The target is the uncharacterized protein YpzA from Bacillus subtilis.

Target sequence: MTSEFHNEDQTGFTDKRQLELAVETAQKTTGAATRGQSKTLVDSAYQAIEDARELSQSEELAALDDPEFVKQQQQLLDDSEHQLDEFKE

Starting nanobody, numbered sequentially along its chain: EVQLVESGGGVVQPGGSLRLSCAASGFTVSIFRMAWYRQAAGIERELIASILTIGLARYVDSVKGRFTISRDNSENTMYLQMNSLRAEDTGLYYCARANGRRGDPIYWGQGTLVTVSS

Predicted starting complex, target first:
């Protein structure tokens, strides 16, 4: 169930920055969900995490051959997801 | 309650344009991944465009360069601008809010019909 979409404006520098932005968005949304305690904010936070995970696994990012950058970003997503999972229980 | 209401469908000649709207209530469109699907007669509903939570637009090859997805946060509405329409674009167009957690249901609108005929 992979997406058949093509990203607009994908370049090497832009790819890393887009992943960083997506991870930052996931972190902010997770914080808002835990403060706001609403199902809508929790759903949005999980969606932001999924968006960032999809970006982290793109072929364009893999071609940059910087696995430590990707691993660090994925770890930040794991932290946010864990925070949501424990909050939601 | 989450509701999505599509509008803007109609009959248009090949090469023409239409702009579809998806008015949302019960949530804020700017913080979710939103998408457009279409369904032609006898065919499974297919995803054609999405806009990610960070605002990045994505398209399938068959519509890339012709369709543009966008959102207007002040009106809580998503749009699909469809240009250079072809007969094969005929179908029922649905907007959707995807949920990122696996197993969660997608929220669907009722659909708006687009007919491209010469």
């Amino acid at each position: 169930m992979t997406s058949e979409f093509h990203n607009e404006d994908q370049t090497g520098f832009t790819d890393k920055r887009q992943l960083e932005l997506a991870v930052e968005t996931a972190q902010k949304t997770t914080g808002a969900a835990t403060r706001g305690q609403s199902k809508t904010l929790v759903d949005s936070a999980y969606q932001a995490i999924e968006d960032a995970r999809e970006l982290s696994q793109s072929e364009e990012l893999a071609a940059l051959d910087d696995p430590e950058f990707v691993k660090q970003q994925q770890q930040l997503l794991d932290d946010s997801e864990h925070q949501l999972d424990e909050f939601k229980e | 309650e989450v509701q999505l209401v599509e509008s803007g469908g109609g009959v248009v000649q090949p090469g023409g344009s239409l702009r579809l709207s998806c008015a949302a209530s019960g949530f804020t469109v700017s913080i979710f991944r939103m998408a457009w699907y279409r369904q032609a007669a006898g065919i499974e509903r297919e995803l054609i465009a999405s806009i990610l939570t960070i605002g990045l637009a994505r398209y399938v090859d068959s519509v890339k360069g012709r369709f543009t997805i966008s959102r207007d946060n002040s009106e809580n509405t998503m749009y699909l601008q469809m240009n250079s329409l072809r007969a094969e674009d005929t179908g029922l167009y649905y907007c959707a809010r995807a949920n990122g957690r696996r197993g969660d249901p997608i929220y669907w609108g009722q659909g708006t019909l687009v007919t491209v005929s010469s």

Every structure and outcome here is a model's prediction, and none has been tested by experiment.

With Arg33Val + Thr53Lys in place in the starting binder, predicted binding falls sharply. Arg33 had formed salt bridges with the target's Asp51 and Glu54, and Thr53 had hydrogen-bonded to that same aspartate. The candidate cannot be placed reliably on the target. Valine cannot replace the salt bridges, and lysine may be too long for the threonine's space, so either edit could be responsible. The starting design remains the incumbent.

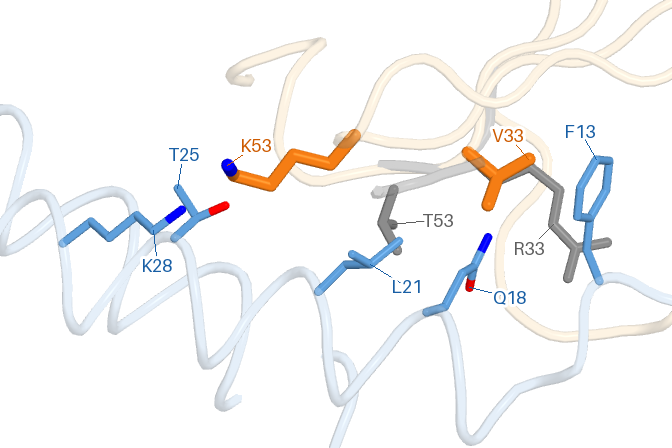
Arg33Val + Thr53Lys near target Gln18, Leu21 and Thr25, with the old binder laid onto the new pose, old side chains gray, new ones orange and target residues blue. In every panel, a dashed line is a polar contact in that particular model; some don't hold up in repeat predictions, and the text doesn't count them.

The Ile54Trp + Leu56Asn + Arg101Ile candidate, built from the incumbent, is predicted to be a far weaker binder. Ile54 had rested against target Leu21, Ala22 and Thr25, Leu56 against Gln18, and Arg101 against Tyr46 while pairing with Asp85. No dependable arrangement replaces these contacts. Tryptophan may overfill a small nonpolar patch, but the loss of a leucine and a charge clouds that reading.

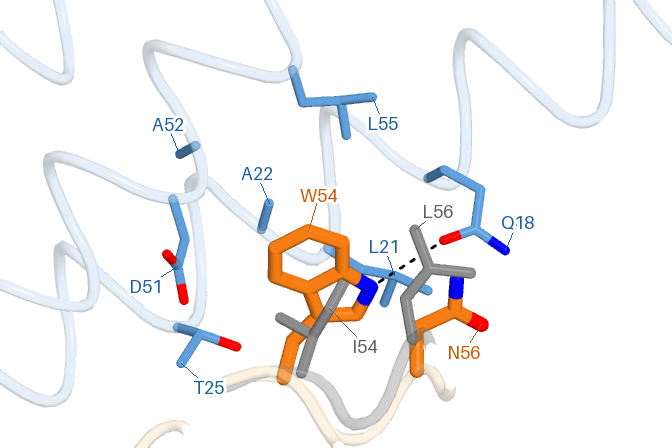
Ile54Trp + Leu56Asn beside target Gln18, Leu21, Ala22 and Thr25.

When you put Ser50Ile + Arg58Trp into the binder, predicted affinity falls. Arg58 gives up its salt bridge to target Glu54. The tryptophan instead meets target Glu4 and Phe5, while Ile50 reaches Met1 where serine had no lasting contact. Chain ends are often mobile, so these contacts may be poor compensation for a charge pair on a helix.

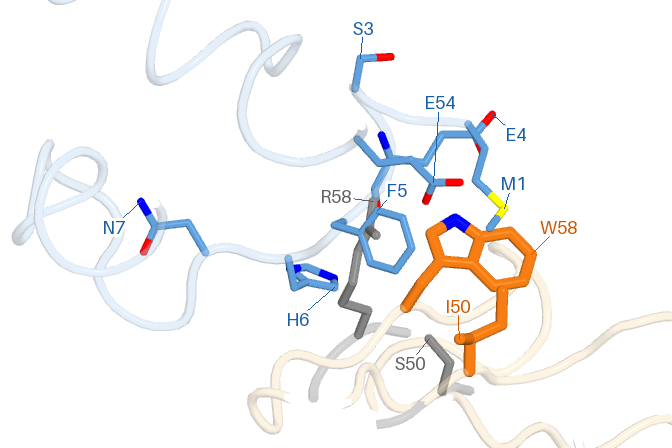
Ser50Ile + Arg58Trp with target Met1, Glu4, Phe5 and Glu54.

With Phe27Asp + Ser50Trp + Tyr59Leu in place, modelled binding stays level. Position 27 still only grazes target Thr40, Trp50 brushes Glu54, and position 59 stays out of contact. The binder shifts, losing salt bridges to target Asp51 and Asp43 but gaining one from its Arg101 to Glu81. These exchanges may roughly cancel, and the incumbent stays.

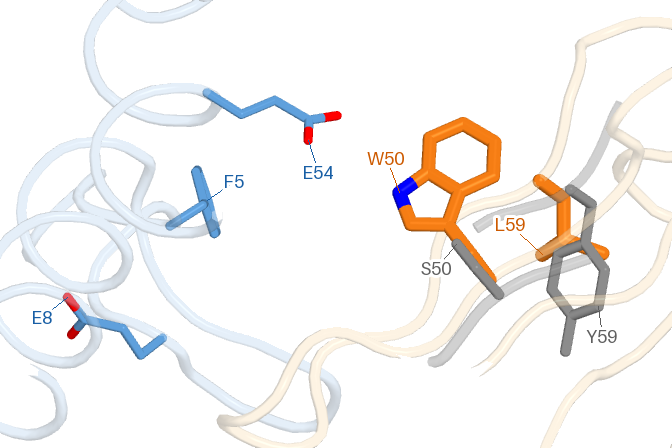
Ser50Trp + Tyr59Leu with target Phe5, Glu8 and Glu54.

Built from the same incumbent, Leu56Val + Gly100Asn + Arg101Val is the weaker binder in the model. The shorter Val56 scarcely reaches target Gln18, and Val101 loses the arginine's hold on Tyr46 and Asp85. Asn100 gains a hydrogen bond to the backbone of target Asp43, but the shifted binder loses one to Ser44. Shortening two contacting side chains plausibly costs more than the asparagine returns.

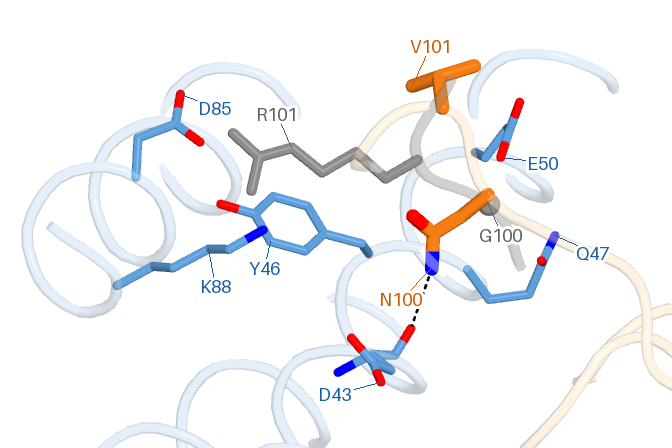
Gly100Asn + Arg101Val with target Asp43, Tyr46, Glu50 and Asp85.

When you introduce Ile31Leu + Leu52Phe + Ile106Ala, computed affinity holds. Phe52 keeps the leucine's contact with target Asp51 and extends to Leu55, a suitable partner for a nonpolar ring. Leu31 still touches target Ser44 but lacks the earlier backbone hydrogen bond, and position 106 remains uninvolved. Elsewhere, new contacts near the target's N-terminus accompany lost packing on its helices. Nothing is carried forward.

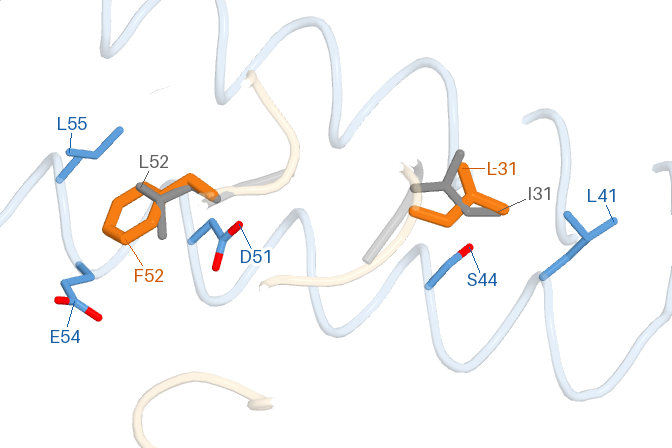
Ile31Leu + Leu52Phe with target Ser44, Asp51 and Leu55.

With Tyr59Leu + Asn99Trp, predicted binding is about unchanged. Position 59 again has no stable partner, and Trp99, despite its size, only skims target Asp43 and Gln47 as asparagine did, along with Lys39. The binder trades a salt bridge to target Asp43 for one to Glu81. Extra bulk seems to offer little where it cannot settle against the surface.

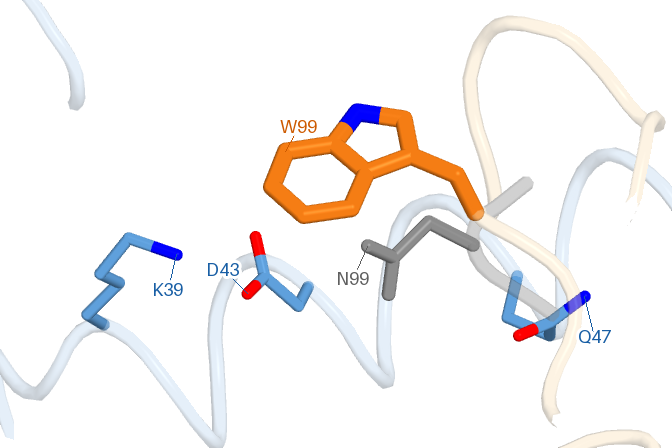
Asn99Trp beside target Lys39, Asp43 and Gln47.

The Ile31Asp + Ile54Ser + Pro105Ser candidate is predicted to be the stronger binder, and it becomes the incumbent. Asp31 preserves the packing and backbone hydrogen bond with target Ser44. Ser54 touches only Ala22 of the target patch that isoleucine covered, and position 105 stays clear of the interface. The binder shifts, bringing its Leu56 onto target Leu55, while target Asp43 loses both a salt bridge and a potentially repulsive neighbor, binder Asp104. The contacts do not clearly explain the gain.

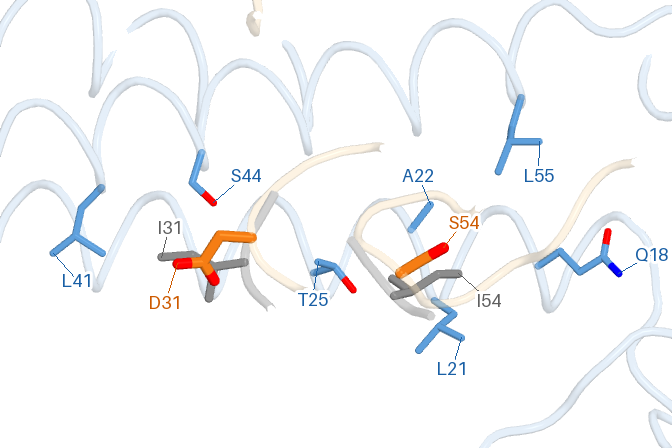
Ile31Asp + Ile54Ser with target Leu21, Ala22, Thr25 and Ser44.

When you put Ser54Val + Ala98Leu + Asp104Ser into this new incumbent, expected affinity drops steeply. Previously, Ser54 touched target Ala22, Ala98 grazed Gln47, and Asp104 had no steady partner. Now the model finds no convincing placement. Such light contacts do not explain the collapse, particularly since position 54 has already accommodated the larger isoleucine.

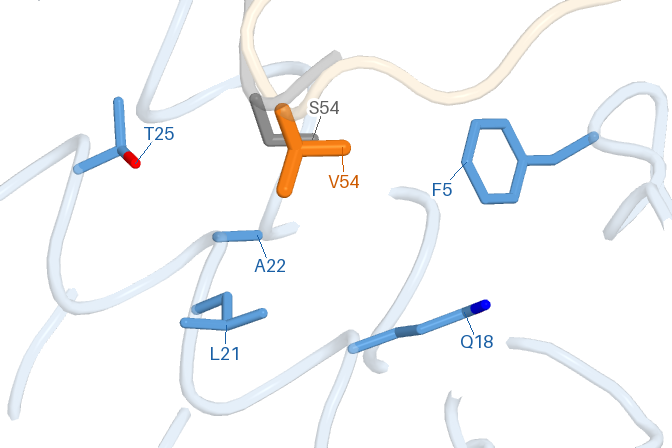
Ser54Val near target Leu21, Ala22 and Thr25.

With Leu52Arg + Arg102Tyr in place, predicted binding falls far below the incumbent's. Leu52 had lain against target Asp51 and Leu55, whereas Arg102 had no consistent contact. The new complex is too uncertain to read. Arginine might seem a natural partner for aspartate, but burying its charge beside a leucine could be costly, and the tyrosine may also contribute.

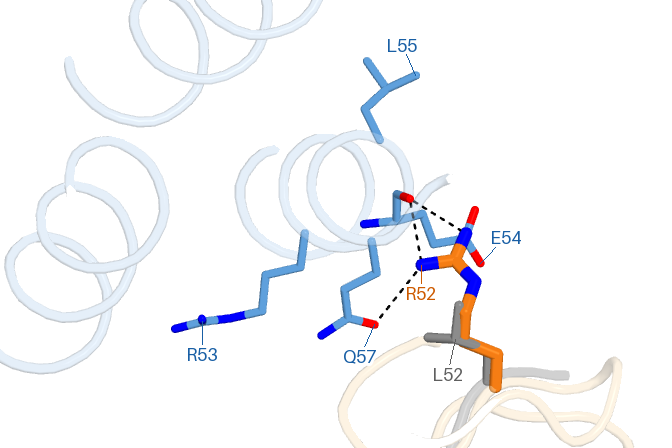
Leu52Arg near target Arg53, Glu54 and Leu55, with the old binder laid onto the new pose.

Made from the incumbent, Asp31Leu + Leu52Phe + Asn99Ser is the stronger binder by prediction, and all three edits are kept. Leu31 retains the backbone hydrogen bond to target Ser44 but not the packing, Phe52 covers Asp51 and Leu55 as leucine did, and Ser99 still just brushes Gln47. The ring may fill its site better, yet Leu31 and Phe52 appeared together earlier without a gain. The contacts leave the cause unresolved.

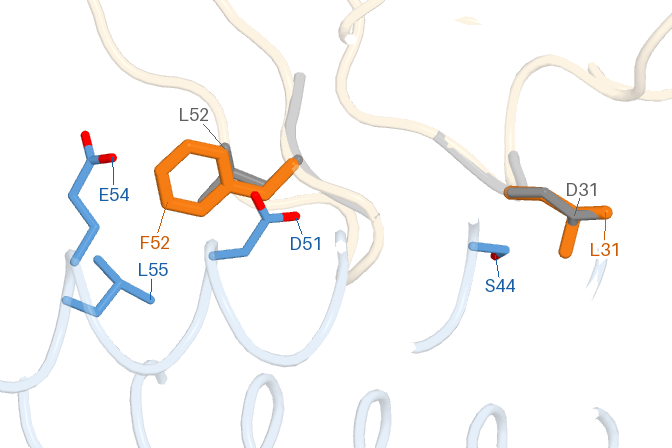
Asp31Leu + Leu52Phe with target Ser44, Asp51, Glu54 and Leu55.

When you add Thr53Ile + Ser54Ile, predicted affinity rises, making this the incumbent. Ile53 gives up threonine's side-chain hydrogen bond to target Asp51, keeps the backbone one, and lies against Gln47 as well as Ala48. Ile54 again spans target Leu21, Ala22 and Thr25. Elsewhere, binder Phe52 reaches target Glu54, and binder Gly100 forms a backbone-to-backbone hydrogen bond with Gln47. The adjacent isoleucines probably bury enough nonpolar surface to outweigh the lost bond.

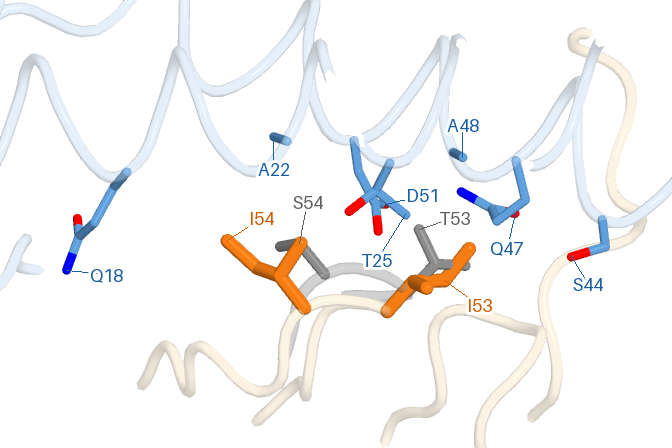
Thr53Ile + Ser54Ile with target Ala22, Thr25, Gln47, Ala48 and Asp51.

With Phe32Gln + Phe52Trp in place, modelled binding falls. Phe32 had lain across target Thr40, Asp43 and Ser44, which glutamine hardly touches. Trp52 meets the same target residues as phenylalanine, while nearby binder Leu56 loses target Gln18 and Leu55. The decline could reflect the missing flat ring at 32, crowding by the larger ring at 52, or both.

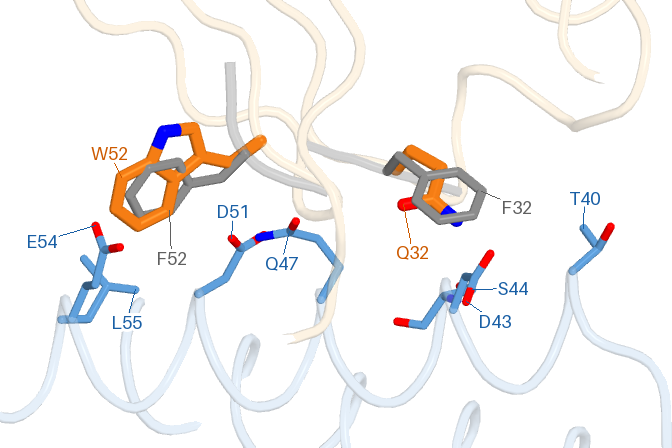
Phe32Gln + Phe52Trp with target Thr40, Asp43, Ser44, Asp51 and Leu55.

The Ser30Gly + Ile53Thr + Arg58Leu candidate is expected to bind far more weakly than the incumbent. Thr53 regains its side-chain hydrogen bond to target Asp51 but loses the packing against Gln47 and Ala48. Position 30 has no steady contact, and position 58 exchanges faint contacts with target Glu54 and Leu55 for one with Thr2. Lost packing at 53 is a plausible cause, though it is not isolated here.

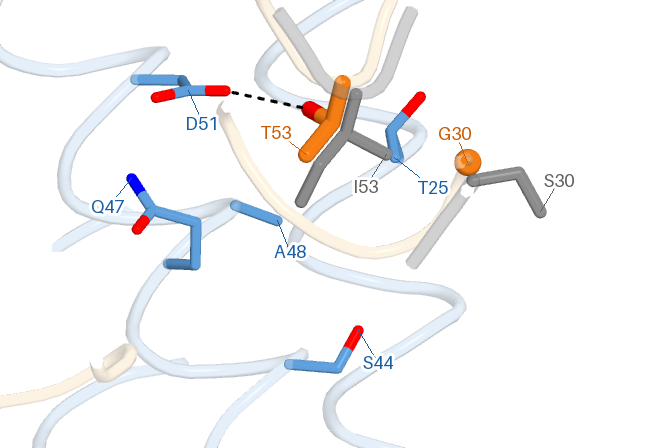
Ser30Gly + Ile53Thr with target Ser44, Gln47, Ala48 and Asp51.

When you put Ile53Thr + Ala98Trp into the incumbent, computed affinity falls heavily. Threonine again trades packing for a hydrogen bond to target Asp51, and Trp98 merely grazes Gln47, as alanine did. The binder shifts, and its Leu31 loses the backbone bond to target Ser44. The shared edit draws suspicion, although the bulky tryptophan could also disturb its own loop.

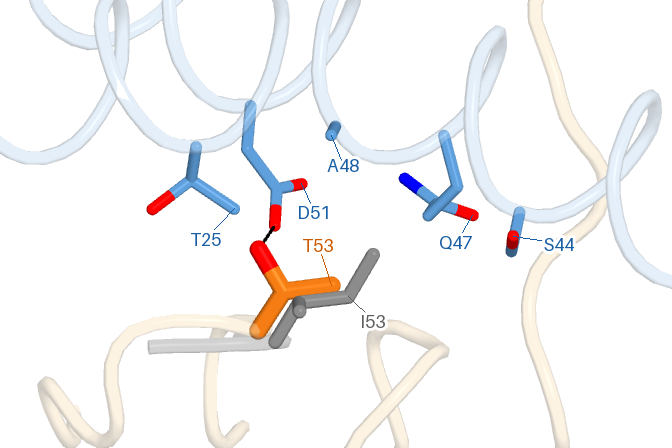
Ile53Thr with target Gln47, Ala48 and Asp51.

With Thr28Ser + Ile53Thr + Ser99Asn, predicted binding again falls a long way. Position 28 stays off the target and position 99 remains marginal, while Thr53 makes the same trade as before. The backbone bonds from binder Leu31 to target Ser44 and from binder Gly100 to target Gln47 both disappear. Three large losses now share Ile53Thr, strongly suggesting that this incumbent depends on the isoleucine.

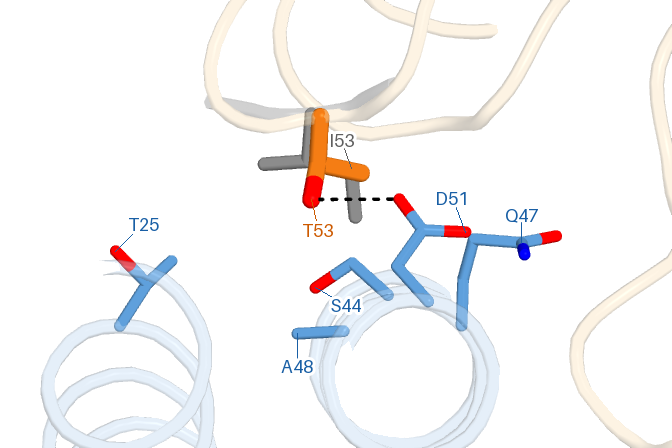
Ile53Thr among target Thr25, Ser44, Gln47, Ala48 and Asp51.

Built from the incumbent, Phe52Leu + Gly100Asn is predicted to be neither stronger nor weaker. Leu52 keeps target Asp51 and Leu55 but lets go of Glu54. Where glycine offered only a backbone bond, Asn100 hydrogen-bonds to both the backbone and side chain of target Gln47 and rests against it and Glu50. Salt bridges to target Asp51 and Asp85 are lost, perhaps offsetting that gain, and the incumbent stays.

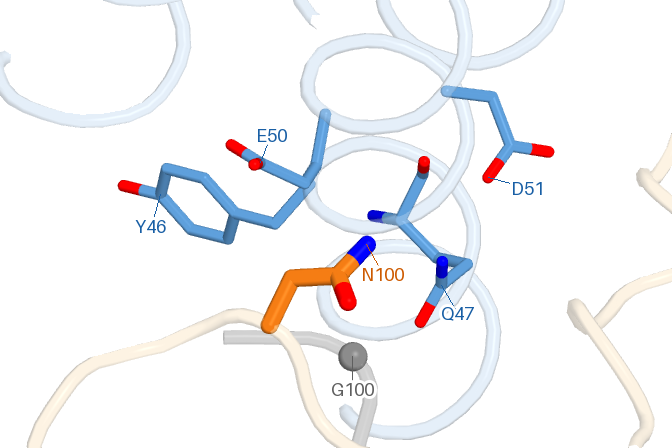
Gly100Asn near target Tyr46, Gln47 and Glu50, with the old binder laid onto the new pose.

The best design overall differs from the start by Ile31Leu + Leu52Phe + Thr53Ile + Asn99Ser + Pro105Ser, with position 54 back at isoleucine. It is predicted to bind far better than the starting nanobody, through a confidently modelled interface.

Final sequence: EVQLVESGGGVVQPGGSLRLSCAASGFTVSLFRMAWYRQAAGIERELIASIFIIGLARYVDSVKGRFTISRDNSENTMYLQMNSLRAEDTGLYYCARASGRRGDSIYWGQGTLVTVSS

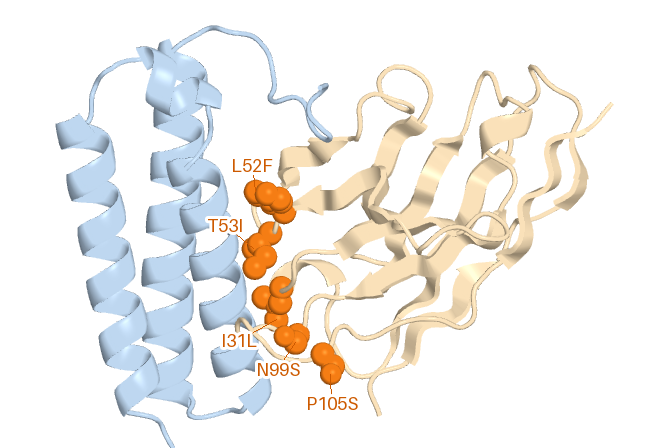
The whole final complex, with the target pale blue, the binder pale orange and side chains that differ from the start as orange spheres.

Against these YpzA helices, the predictions favor a nonpolar run in the binder's CDR2 loop. The best-supported choice is isoleucine at 53, covering target Gln47 and Ala48 while its backbone bonds to Asp51. Beside it, phenylalanine or leucine at 52 covers target Asp51 and Leu55, and leucine at 56 reaches Gln18 and Leu55. Isoleucine at 54 suits the target's Leu21, Ala22 and Thr25 patch, although serine also appears in improved candidates.

Around that core, the predictions favor an aromatic ring at binder position 32, against target Thr40, Asp43 and Ser44. They also favor arginines facing acidic target residues, with 33 toward Asp51 and Glu54, and 101 toward Asp85 alongside Tyr46. Binder positions 31 and 100 bond through their backbones and seem to tolerate different side chains.

Above all, the predictions argue against returning position 53 to threonine. They also caution against a positive charge at 52 or 53, tryptophan at 52 or 54, glutamine at 32, and nonpolar replacements for the arginines at 33, 58 and 101, though each of these was tried only alongside other edits.